Student: What surface does this binder cover? The target is a DUF5615 family PIN-like protein from an Armatimonadota bacterium, and the design is an 82-residue minibinder.

Target sequence: MLRYLLDEHLSPAVASGITTRRPDIPVVALRDWQAGAFLGAADETILAAAHADRRSLVTFDLRTVPALLRVWIESGSVHGGVVFVHARTLAPENVGGLVHALIGLWDAEHALDWTDRVVYLSR

Starting binder: RYDPNEPVAYILSPFKREPIEFLLEMERAYADGRLTEDQVDRRLKEFALRLYQRVARDPGYSRAQRRRARRMIRKARRALAQ

Predicted starting complex, target first:
């Protein structure tokens, strides 16, 4: 099942916007997750904690996260899923657009197994 | 009716290593100045189209998976036609 963890570059307003419209969609912003315990944590730590809580990471980071995923797969580790968002067409400041896009993804794909799933979200 | 501004989720699984190697290649091309961000986006959509075509043709995938792949082929083609 798809359960969102929004990385630090997605506003908590995106999480609250989803929850207000769709209280059935599990979503949390990293800034609020476990009282901010993971702010400033390394991407590896965040991915491991996300998997342990059955959450899929939503991120704009196409620069560093893919390298971590390769290391993870090579070591036999699994991850809870990653949604890479194209920042140019779904900009971080476009809260309404991100809310709409993440609700649409959840409706289409939430029931599937998100272990090791990789999604690219773009316009 | 399709809205070209509507976000599309391009599913890159179930292929674990191949999509990751492609993403790493795209990051290198962007960092080296060989591709712009818009060109990377287009390449990712083209890559996703090729993956969906392989899924749709492979009887090892479930009927639901193959049907979903065919829907995504149509969406990817429309996005790339823009």
């Amino acid at each position: 099942m798809l359960r969102y963890l929004l990385d630090e570059h997605l506003s908590p307003a995106v999480a609250s916007g989803i929850t207000t419209r769709r209280p059935d969609i599990p979503v949390v912003a990293l800034r609020d997750w476990q009282a901010g315990a993971f702010l400033g944590a390394a991407d590896e730590t965040i991915l491991a904690a996300a998997h342990a809580d059955r959450r899929s990471l939503v991120t704009f980071d196409l620069r560093t996260v893919p390298a971590l995923l390769r290391v993870w797969i090579e070591s036999g580790s699994v991850h809870g899923g990653v949604v890479f968002v194209h920042a140019r067409t779904l900009a971080p400041e476009n809260v309404g657009g991100l809310v709409h896009a993440l609700i649409g993804l959840w409706d289409a794909e939430h029931a599937l197994d998100w272990t090791d799933r990789v999604v690219y979200l773009s316009r | 009716r399709y809205d070209p501004n509507e976000p599309v989720a391009y599913i890159l699984s179930p292929f674990k290593r191949e999509p990751i190697e492609f993403l790493l290649e795209m990051e290198r091309a962007y960092a080296d100045g060989r591709l712009t961000e818009d060109q990377v986006d287009r390449r990712l959509k083209e890559f996703a189209l090729r993956l969906y075509q392989r899924v749709a043709r492979d009887p090892g995938y479930s009927r639901a998976q193959r049907r979903r792949a065919r829907r995504m082929i149509r969406k990817a083609r429309r996005a790339l036609a823009q």

Tutor: It covers the target's last strand, Val118 to Ser122, and the surfaces around it. A binder strand pairs with that edge, the binder's first helix lies against the target helix carrying Pro66 and Arg70, and its second helix faces the target's His86 and Arg88. Every structure and outcome we discuss is computed, not measured.

Student: Take the binder's Leu12Phe first. Is the mutant predicted to be stronger, weaker or unchanged?

Tutor: A stronger binder, by prediction. Leu12, just past the binder's strand, makes a backbone hydrogen bond with the target's Val118 and packs against it. Phenylalanine keeps both and also reaches the target's Tyr120, so the larger ring probably covers more nonpolar surface. This mutant becomes the current lead.

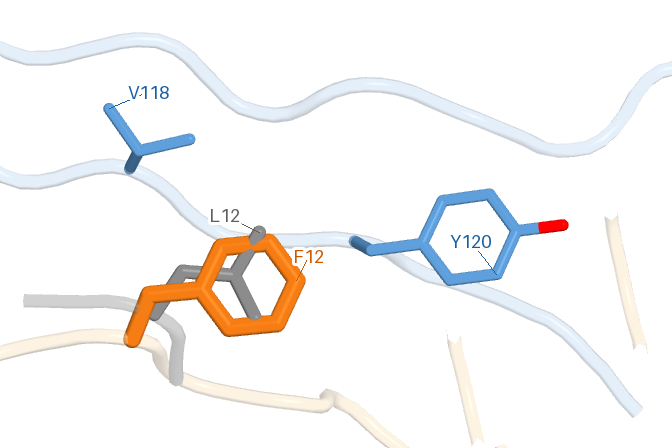
Leu12Phe beside the target's Val118 and Tyr120, with the old side chain gray, the new one orange and target residues blue. Throughout, dashed lines are the polar contacts of just the one model drawn; a bond that most other predictions lack is treated as absent in the text.

Student: Could Tyr10Leu give the binder a tighter modelled hold?

Tutor: No, the predicted hold is looser. In the binder's strand, either residue pairs its backbone with the target's Tyr120 and rests against it. The contacts don't explain the loss, though a flat aromatic ring may fit there better than a branched chain. Tyr10 stays.

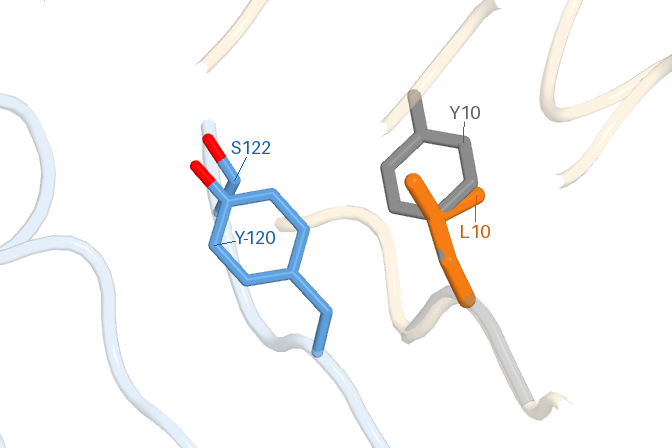
Tyr10Leu with the target's Tyr120 and Ser122.

Student: What does Ile20Val do to predicted affinity?

Tutor: Nothing meaningful; computed affinity holds steady. From the binder's first helix, valine touches the target's Leu69, Arg70 and Ile73 just as isoleucine does, so the extra carbon seems dispensable. The current lead keeps Ile20.

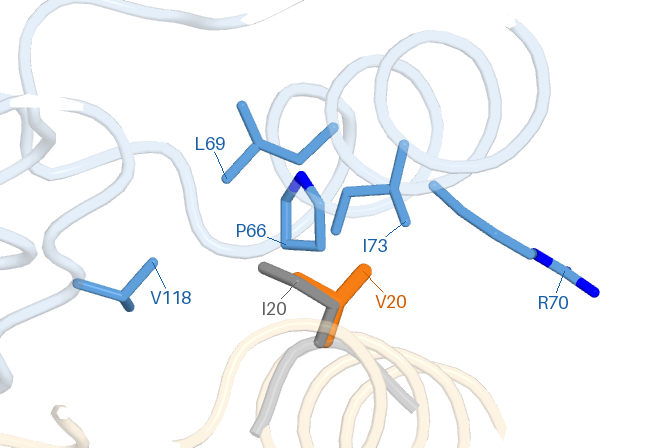
Ile20Val among the target's Pro66, Leu69, Arg70, Ile73 and Val118.

Student: Tell me whether Lys16Glu raises predicted binding.

Tutor: It doesn't; it lowers it in the prediction. Lys16, in the first helix, lies against the target's Asp116 and forms a salt bridge with it. Glutamate puts a negative charge beside that aspartate, likely turning attraction into repulsion. The binder's Glu37 also loses its salt bridge with the target's Arg88. Lysine is retained.

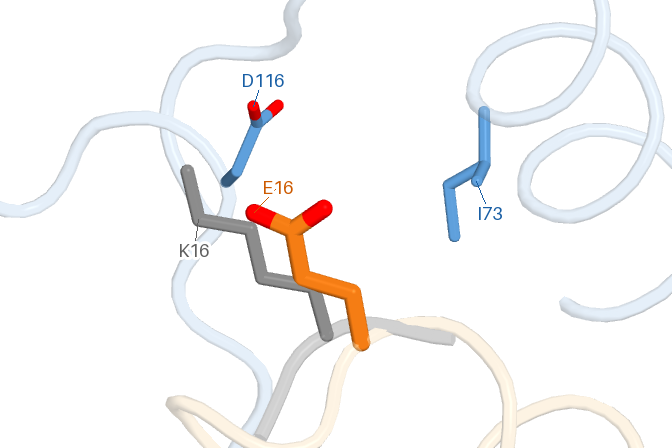
Lys16Glu near the target's Ile73 and Asp116.

Student: Is Ala9Leu tolerated without loss of computed affinity?

Tutor: No, predicted affinity is lost. Ala9, in the binder's strand, only grazes the target's Leu105 and Val119 to Leu121, and leucine gains no firm contact. Meanwhile the binder's Phe12 comes off the target's Val118, and its Asp41 stops packing against Tyr120. The added bulk may disturb how the strand sits, so alanine stays.

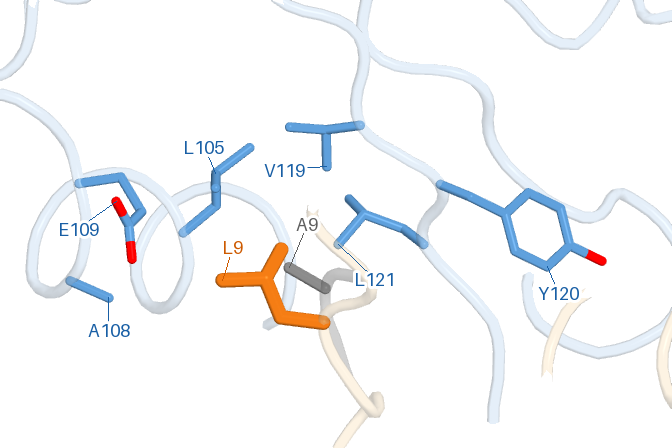
Ala9Leu with the target's Leu105, Ala108, Glu109, Val119, Tyr120 and Leu121.

Student: Does modelled binding rise after Val8Ser and Glu21Val together?

Tutor: No, it is predicted to fall sharply. Serine keeps Val8's backbone pairing with the target's Ser122, although serine generally favors strands less. In the first helix, valine gives up Glu21's salt bridge with the target's Arg70, along with its unfavorable closeness to Glu74. Either replacement could be responsible, and neither is carried forward.

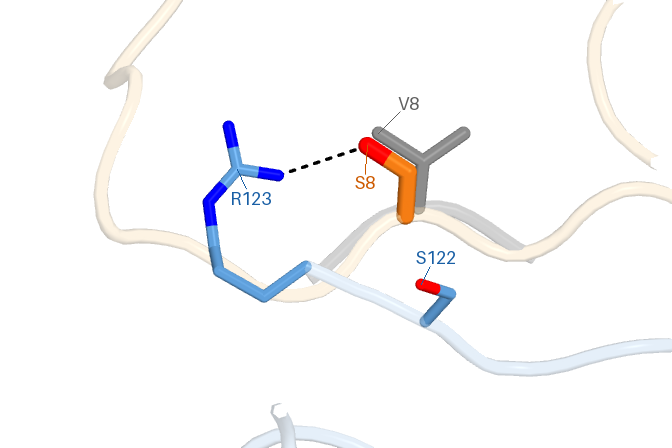
Val8Ser, from the mutant also carrying Glu21Val, beside the target's Ser122 and Arg123.

Student: Where does the prediction put Asp41Glu: stronger, weaker or no change?

Tutor: Among the weaker binders. From the binder's second helix, Asp41 hydrogen-bonds to the target's His86, Tyr120 and Ser122. Glutamate has the same charge, but loses the bond to His86 and the packing against Tyr120. The longer chain probably overshoots a site that aspartate fits, and Asp41 remains.

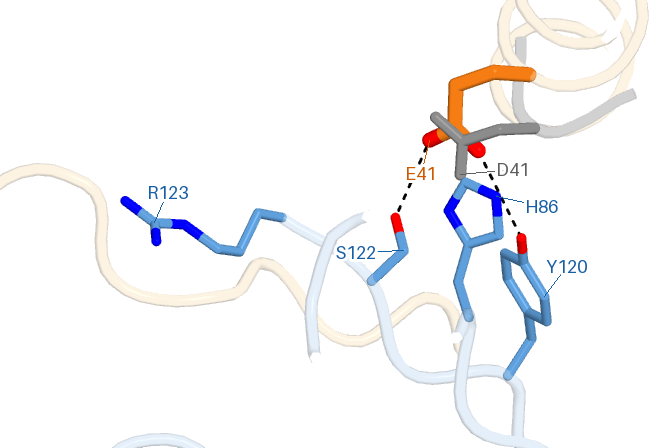
Asp41Glu with the target's His86, Tyr120, Ser122 and Arg123.

Student: Could Pro19Ala with Glu37Asp tighten the computed hold?

Tutor: Yes, a tighter hold is predicted. Position 19, in the first helix, has no lasting target contact either way, though alanine usually suits a helix better. In the second helix, Asp37 keeps glutamate's packing and salt bridge with the target's Arg88 and adds a hydrogen bond to His86. The binder's Ser13 and Lys45 also gain hydrogen bonds, to the target's Val118 backbone and Ser122 respectively. The credit can't be divided, and both replacements enter the current lead.

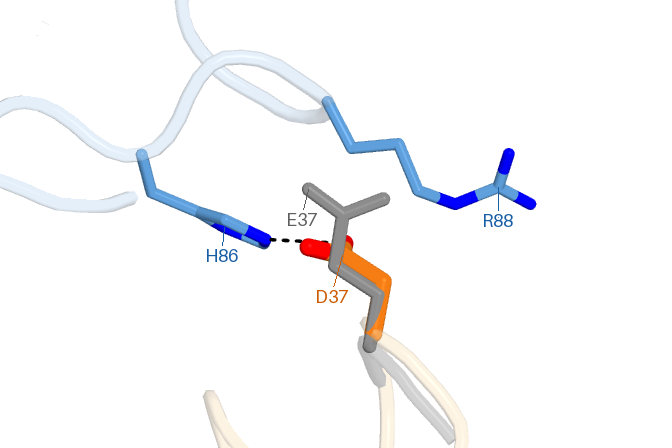
Glu37Asp, from the mutant also carrying Pro19Ala, beside the target's His86 and Arg88.

Student: How does Arg17Tyr affect expected affinity?

Tutor: Predicted affinity holds steady. In the current lead, Arg17 of the first helix only brushes the target's Ile73 and Glu74. Tyrosine settles against Ile73, but that contact apparently adds little, so arginine stays.

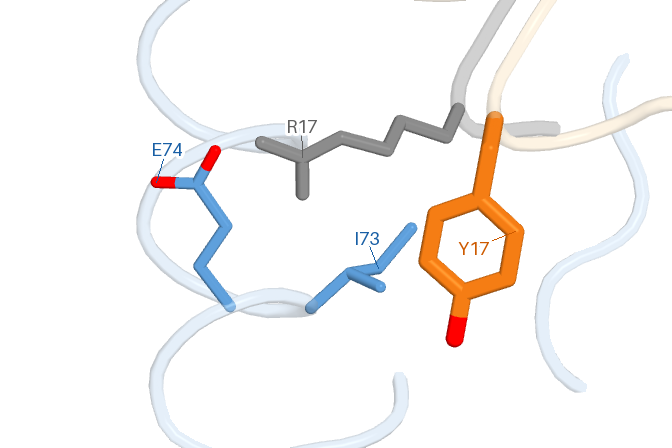
Arg17Tyr near the target's Ile73 and Glu74.

Student: Does Ser13Met raise binding in the prediction?

Tutor: It doesn't; modelled binding is flat. Ser13, in the loop after the binder's strand, touches the target's Arg117 and hydrogen-bonds to the Val118 backbone. Methionine keeps only the Arg117 contact, and the binder's Lys45 loses its bond to the target's Ser122. Those bonds seem expendable here, but with no gain, Ser13 stays.

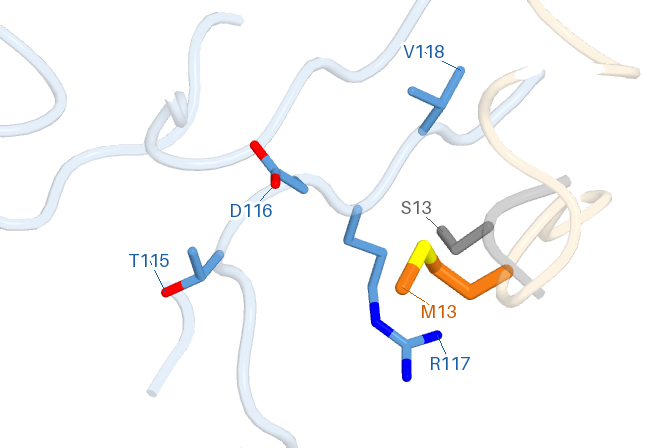
Ser13Met with the target's Thr115, Asp116, Arg117 and Val118.

Student: Can the binder take Asp37Pro without losing predicted affinity?

Tutor: No, computed affinity drops. Proline still touches the target's Arg88 and has a backbone hydrogen bond with His86, but it cannot form the salt bridge to Arg88 that aspartate and glutamate both make. The missing charge is a plausible cause, though the binder's Glu27 and Lys45 also lose links to the target's Arg63 and Ser122. Asp37 is kept.

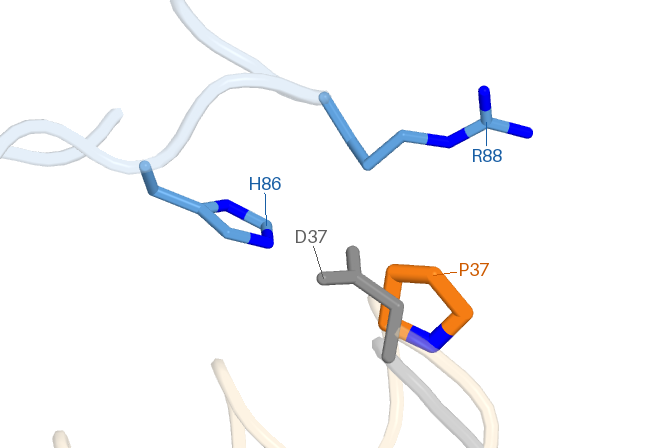
Asp37Pro beside the target's His86 and Arg88.

Student: Determine whether predicted binding rises after Ile11Ser.

Tutor: Yes, it rises in the model. Ile11, in the binder's strand, rests against the target's Arg117 and Val119. Serine trades that packing for a hydrogen bond to Arg117. The binder's Arg68 now packs against the target's Glu109, while Phe12 loses its packing on Val118. A small polar group may suit these charged neighbors better, and Ser11 joins the current lead.

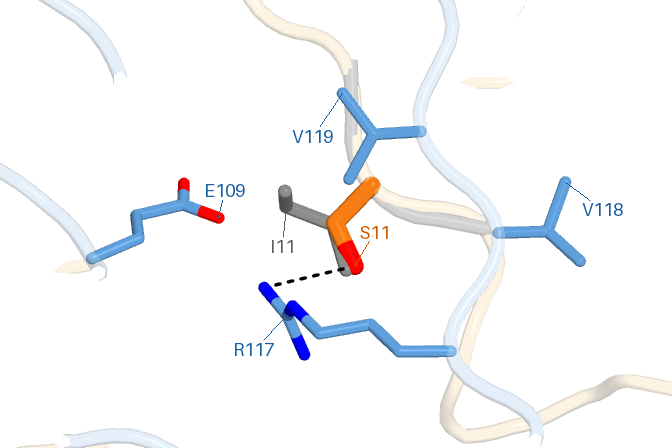
Ile11Ser with the target's Glu109, Arg117, Val118 and Val119.

Student: Sort Asn5Asp for me: predicted stronger, weaker or unchanged?

Tutor: No change is predicted. This loop residue hydrogen-bonds to the target's Arg123 through its own backbone, which aspartate does equally well. The new charge finds no steady partner, and Asn5 stays.

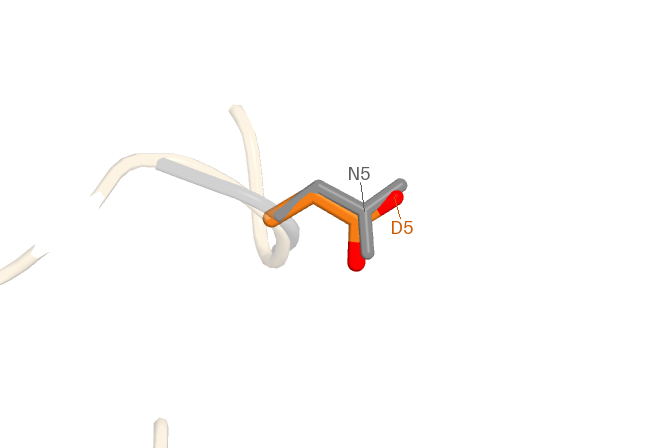
Asn5Asp, with no target residue close enough to be drawn.

Student: Could Asp38Ile plus Asp41Tyr give a tighter hold in the model?

Tutor: No, the predicted hold is far looser. In the second helix, Ile38 merely touches the target's Arg88, where aspartate formed a salt bridge. Tyr41 lies against the target's His86 and Thr89 and bonds to the Arg123 backbone, but loses aspartate's hydrogen bonds to His86, Tyr120 and Ser122. Packing seems a poor substitute for these polar links, though we can't apportion the damage. Both aspartates stay.

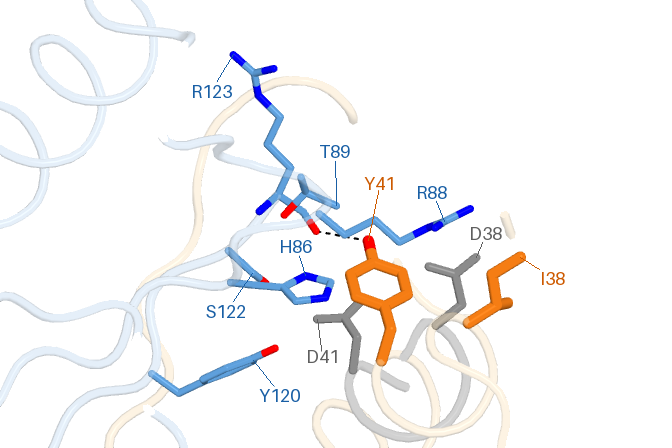
Asp38Ile and Asp41Tyr with the target's His86, Arg88, Thr89, Tyr120, Ser122 and Arg123.

Student: What does Ile20Val do to computed affinity in the current lead, now that it carries other replacements?

Tutor: Again nothing meaningful is predicted. Valine still meets the target's Leu69, Arg70 and Ile73. Elsewhere the binder's Tyr10 and Phe12 gain contacts while Asn5 and Pro7 lose some, with no net effect. Ile20 remains.

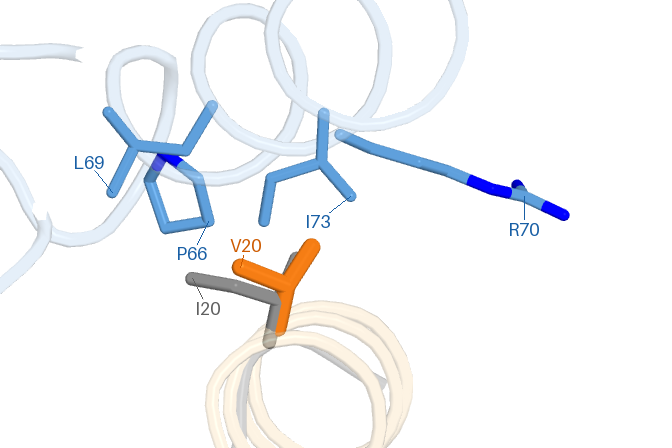
Ile20Val among the target's Pro66, Leu69, Arg70 and Ile73.

Student: Say whether Ser13Pro raises modelled binding.

Tutor: It doesn't; it lowers predicted binding greatly. Proline touches the target's Arg117 and loses serine's hydrogen bond to the Val118 backbone. Methionine lost that bond harmlessly, so the likelier cause is proline's rigid ring, which may distort the loop beside the paired strand. New contacts from the binder's Ala9, Ser11 and Ile20 don't compensate, and Ser13 stays.

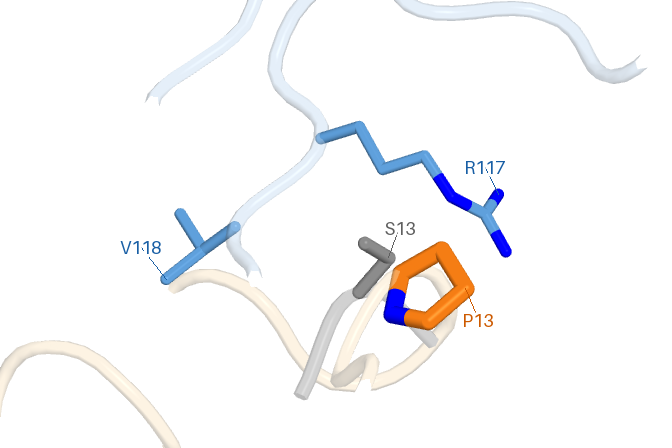
Ser13Pro beside the target's Arg117 and Val118.

Student: Is Leu24Phe with Arg28Val tolerated without loss of expected affinity?

Tutor: No, some predicted affinity is lost. Both sit in the first helix. Leu24 nestles against the target's Pro66, Ala67 and Arg70, whereas phenylalanine loses Pro66, and the binder's Glu27 picks up contacts in that area. Position 28 has no stable target contact with either residue. The ring may fit poorly, but losing arginine could affect the helix itself. Neither replacement is kept.

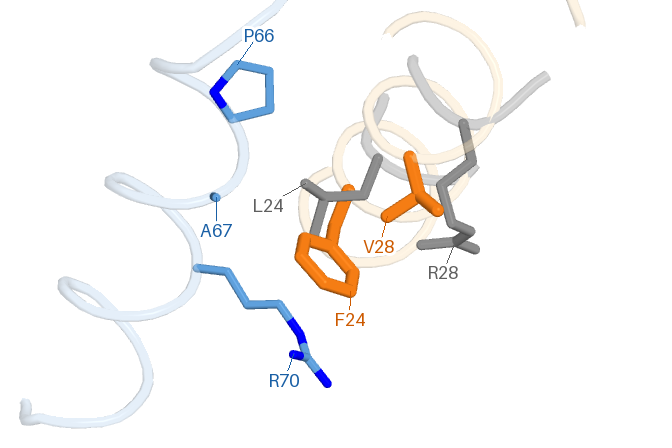
Leu24Phe and Arg28Val, with the target's Pro66, Ala67 and Arg70.

Student: Does computed binding rise after Tyr10Asp?

Tutor: No, it is predicted to fall steeply, and the mutant has no reliable docked position, so its contacts are uncertain. Tyr10 pairs with the target's Tyr120 and packs against it. Aspartate is short, charged and a poor strand former. Since leucine also fared worse, the aromatic ring probably matters, and Tyr10 stays.

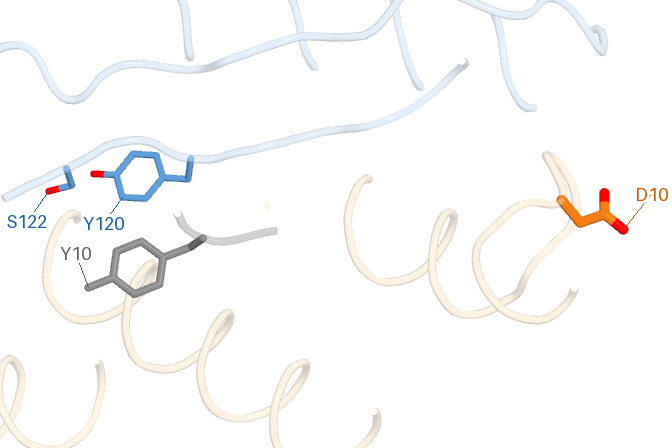
Tyr10Asp laid onto the earlier design's pose, with the target's Tyr120 and Ser122.

Student: Which design comes out best overall?

Tutor: The one carrying Ile11Ser, Leu12Phe, Pro19Ala and Glu37Asp. It is predicted to bind far better than the starting design, with a confidently modelled interface.

Final binder: RYDPNEPVAYSFSPFKREAIEFLLEMERAYADGRLTDDQVDRRLKEFALRLYQRVARDPGYSRAQRRRARRMIRKARRALAQ

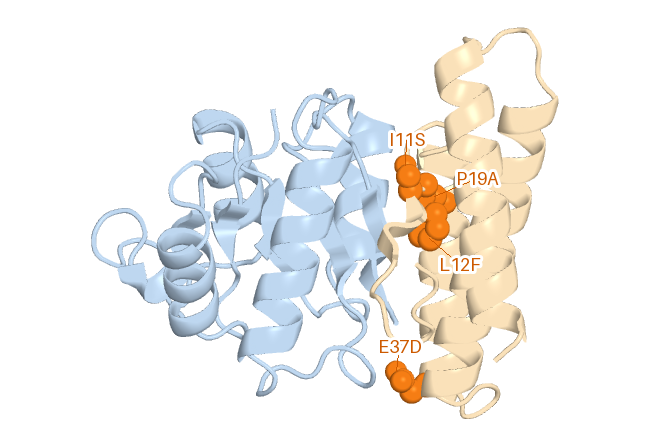
The whole final complex, with the target pale blue, the binder pale orange and side chains that differ from the start as orange spheres.

Student: So what does this target want from a binder?

Tutor: The predictions favor a strand whose backbone, at binder positions 8, 10 and 12, pairs with the target's Ser122, Tyr120 and Val118. They favor aromatic rings at 10 and 12 against Tyr120, a small residue at 9, and a small polar one at 11 facing Arg117.

On the first helix, they favor a positive charge at 16 for the target's Asp116 and isoleucine or valine at 20 for Leu69, Arg70 and Ile73. Leu24 and Glu21 look worth keeping near Arg70, though each was changed only in a pair. On the second helix, they favor acidic residues facing the target's His86 and Arg88, with aspartate at 41 specifically, and at 37 and 38 on less direct evidence.

Binder positions 5, 13 and 17 accept some change. The predictions argue against proline at 13 or 37, bulk at 9, a negative charge at 10 or 16, and lengthening or removing the aspartate at 41.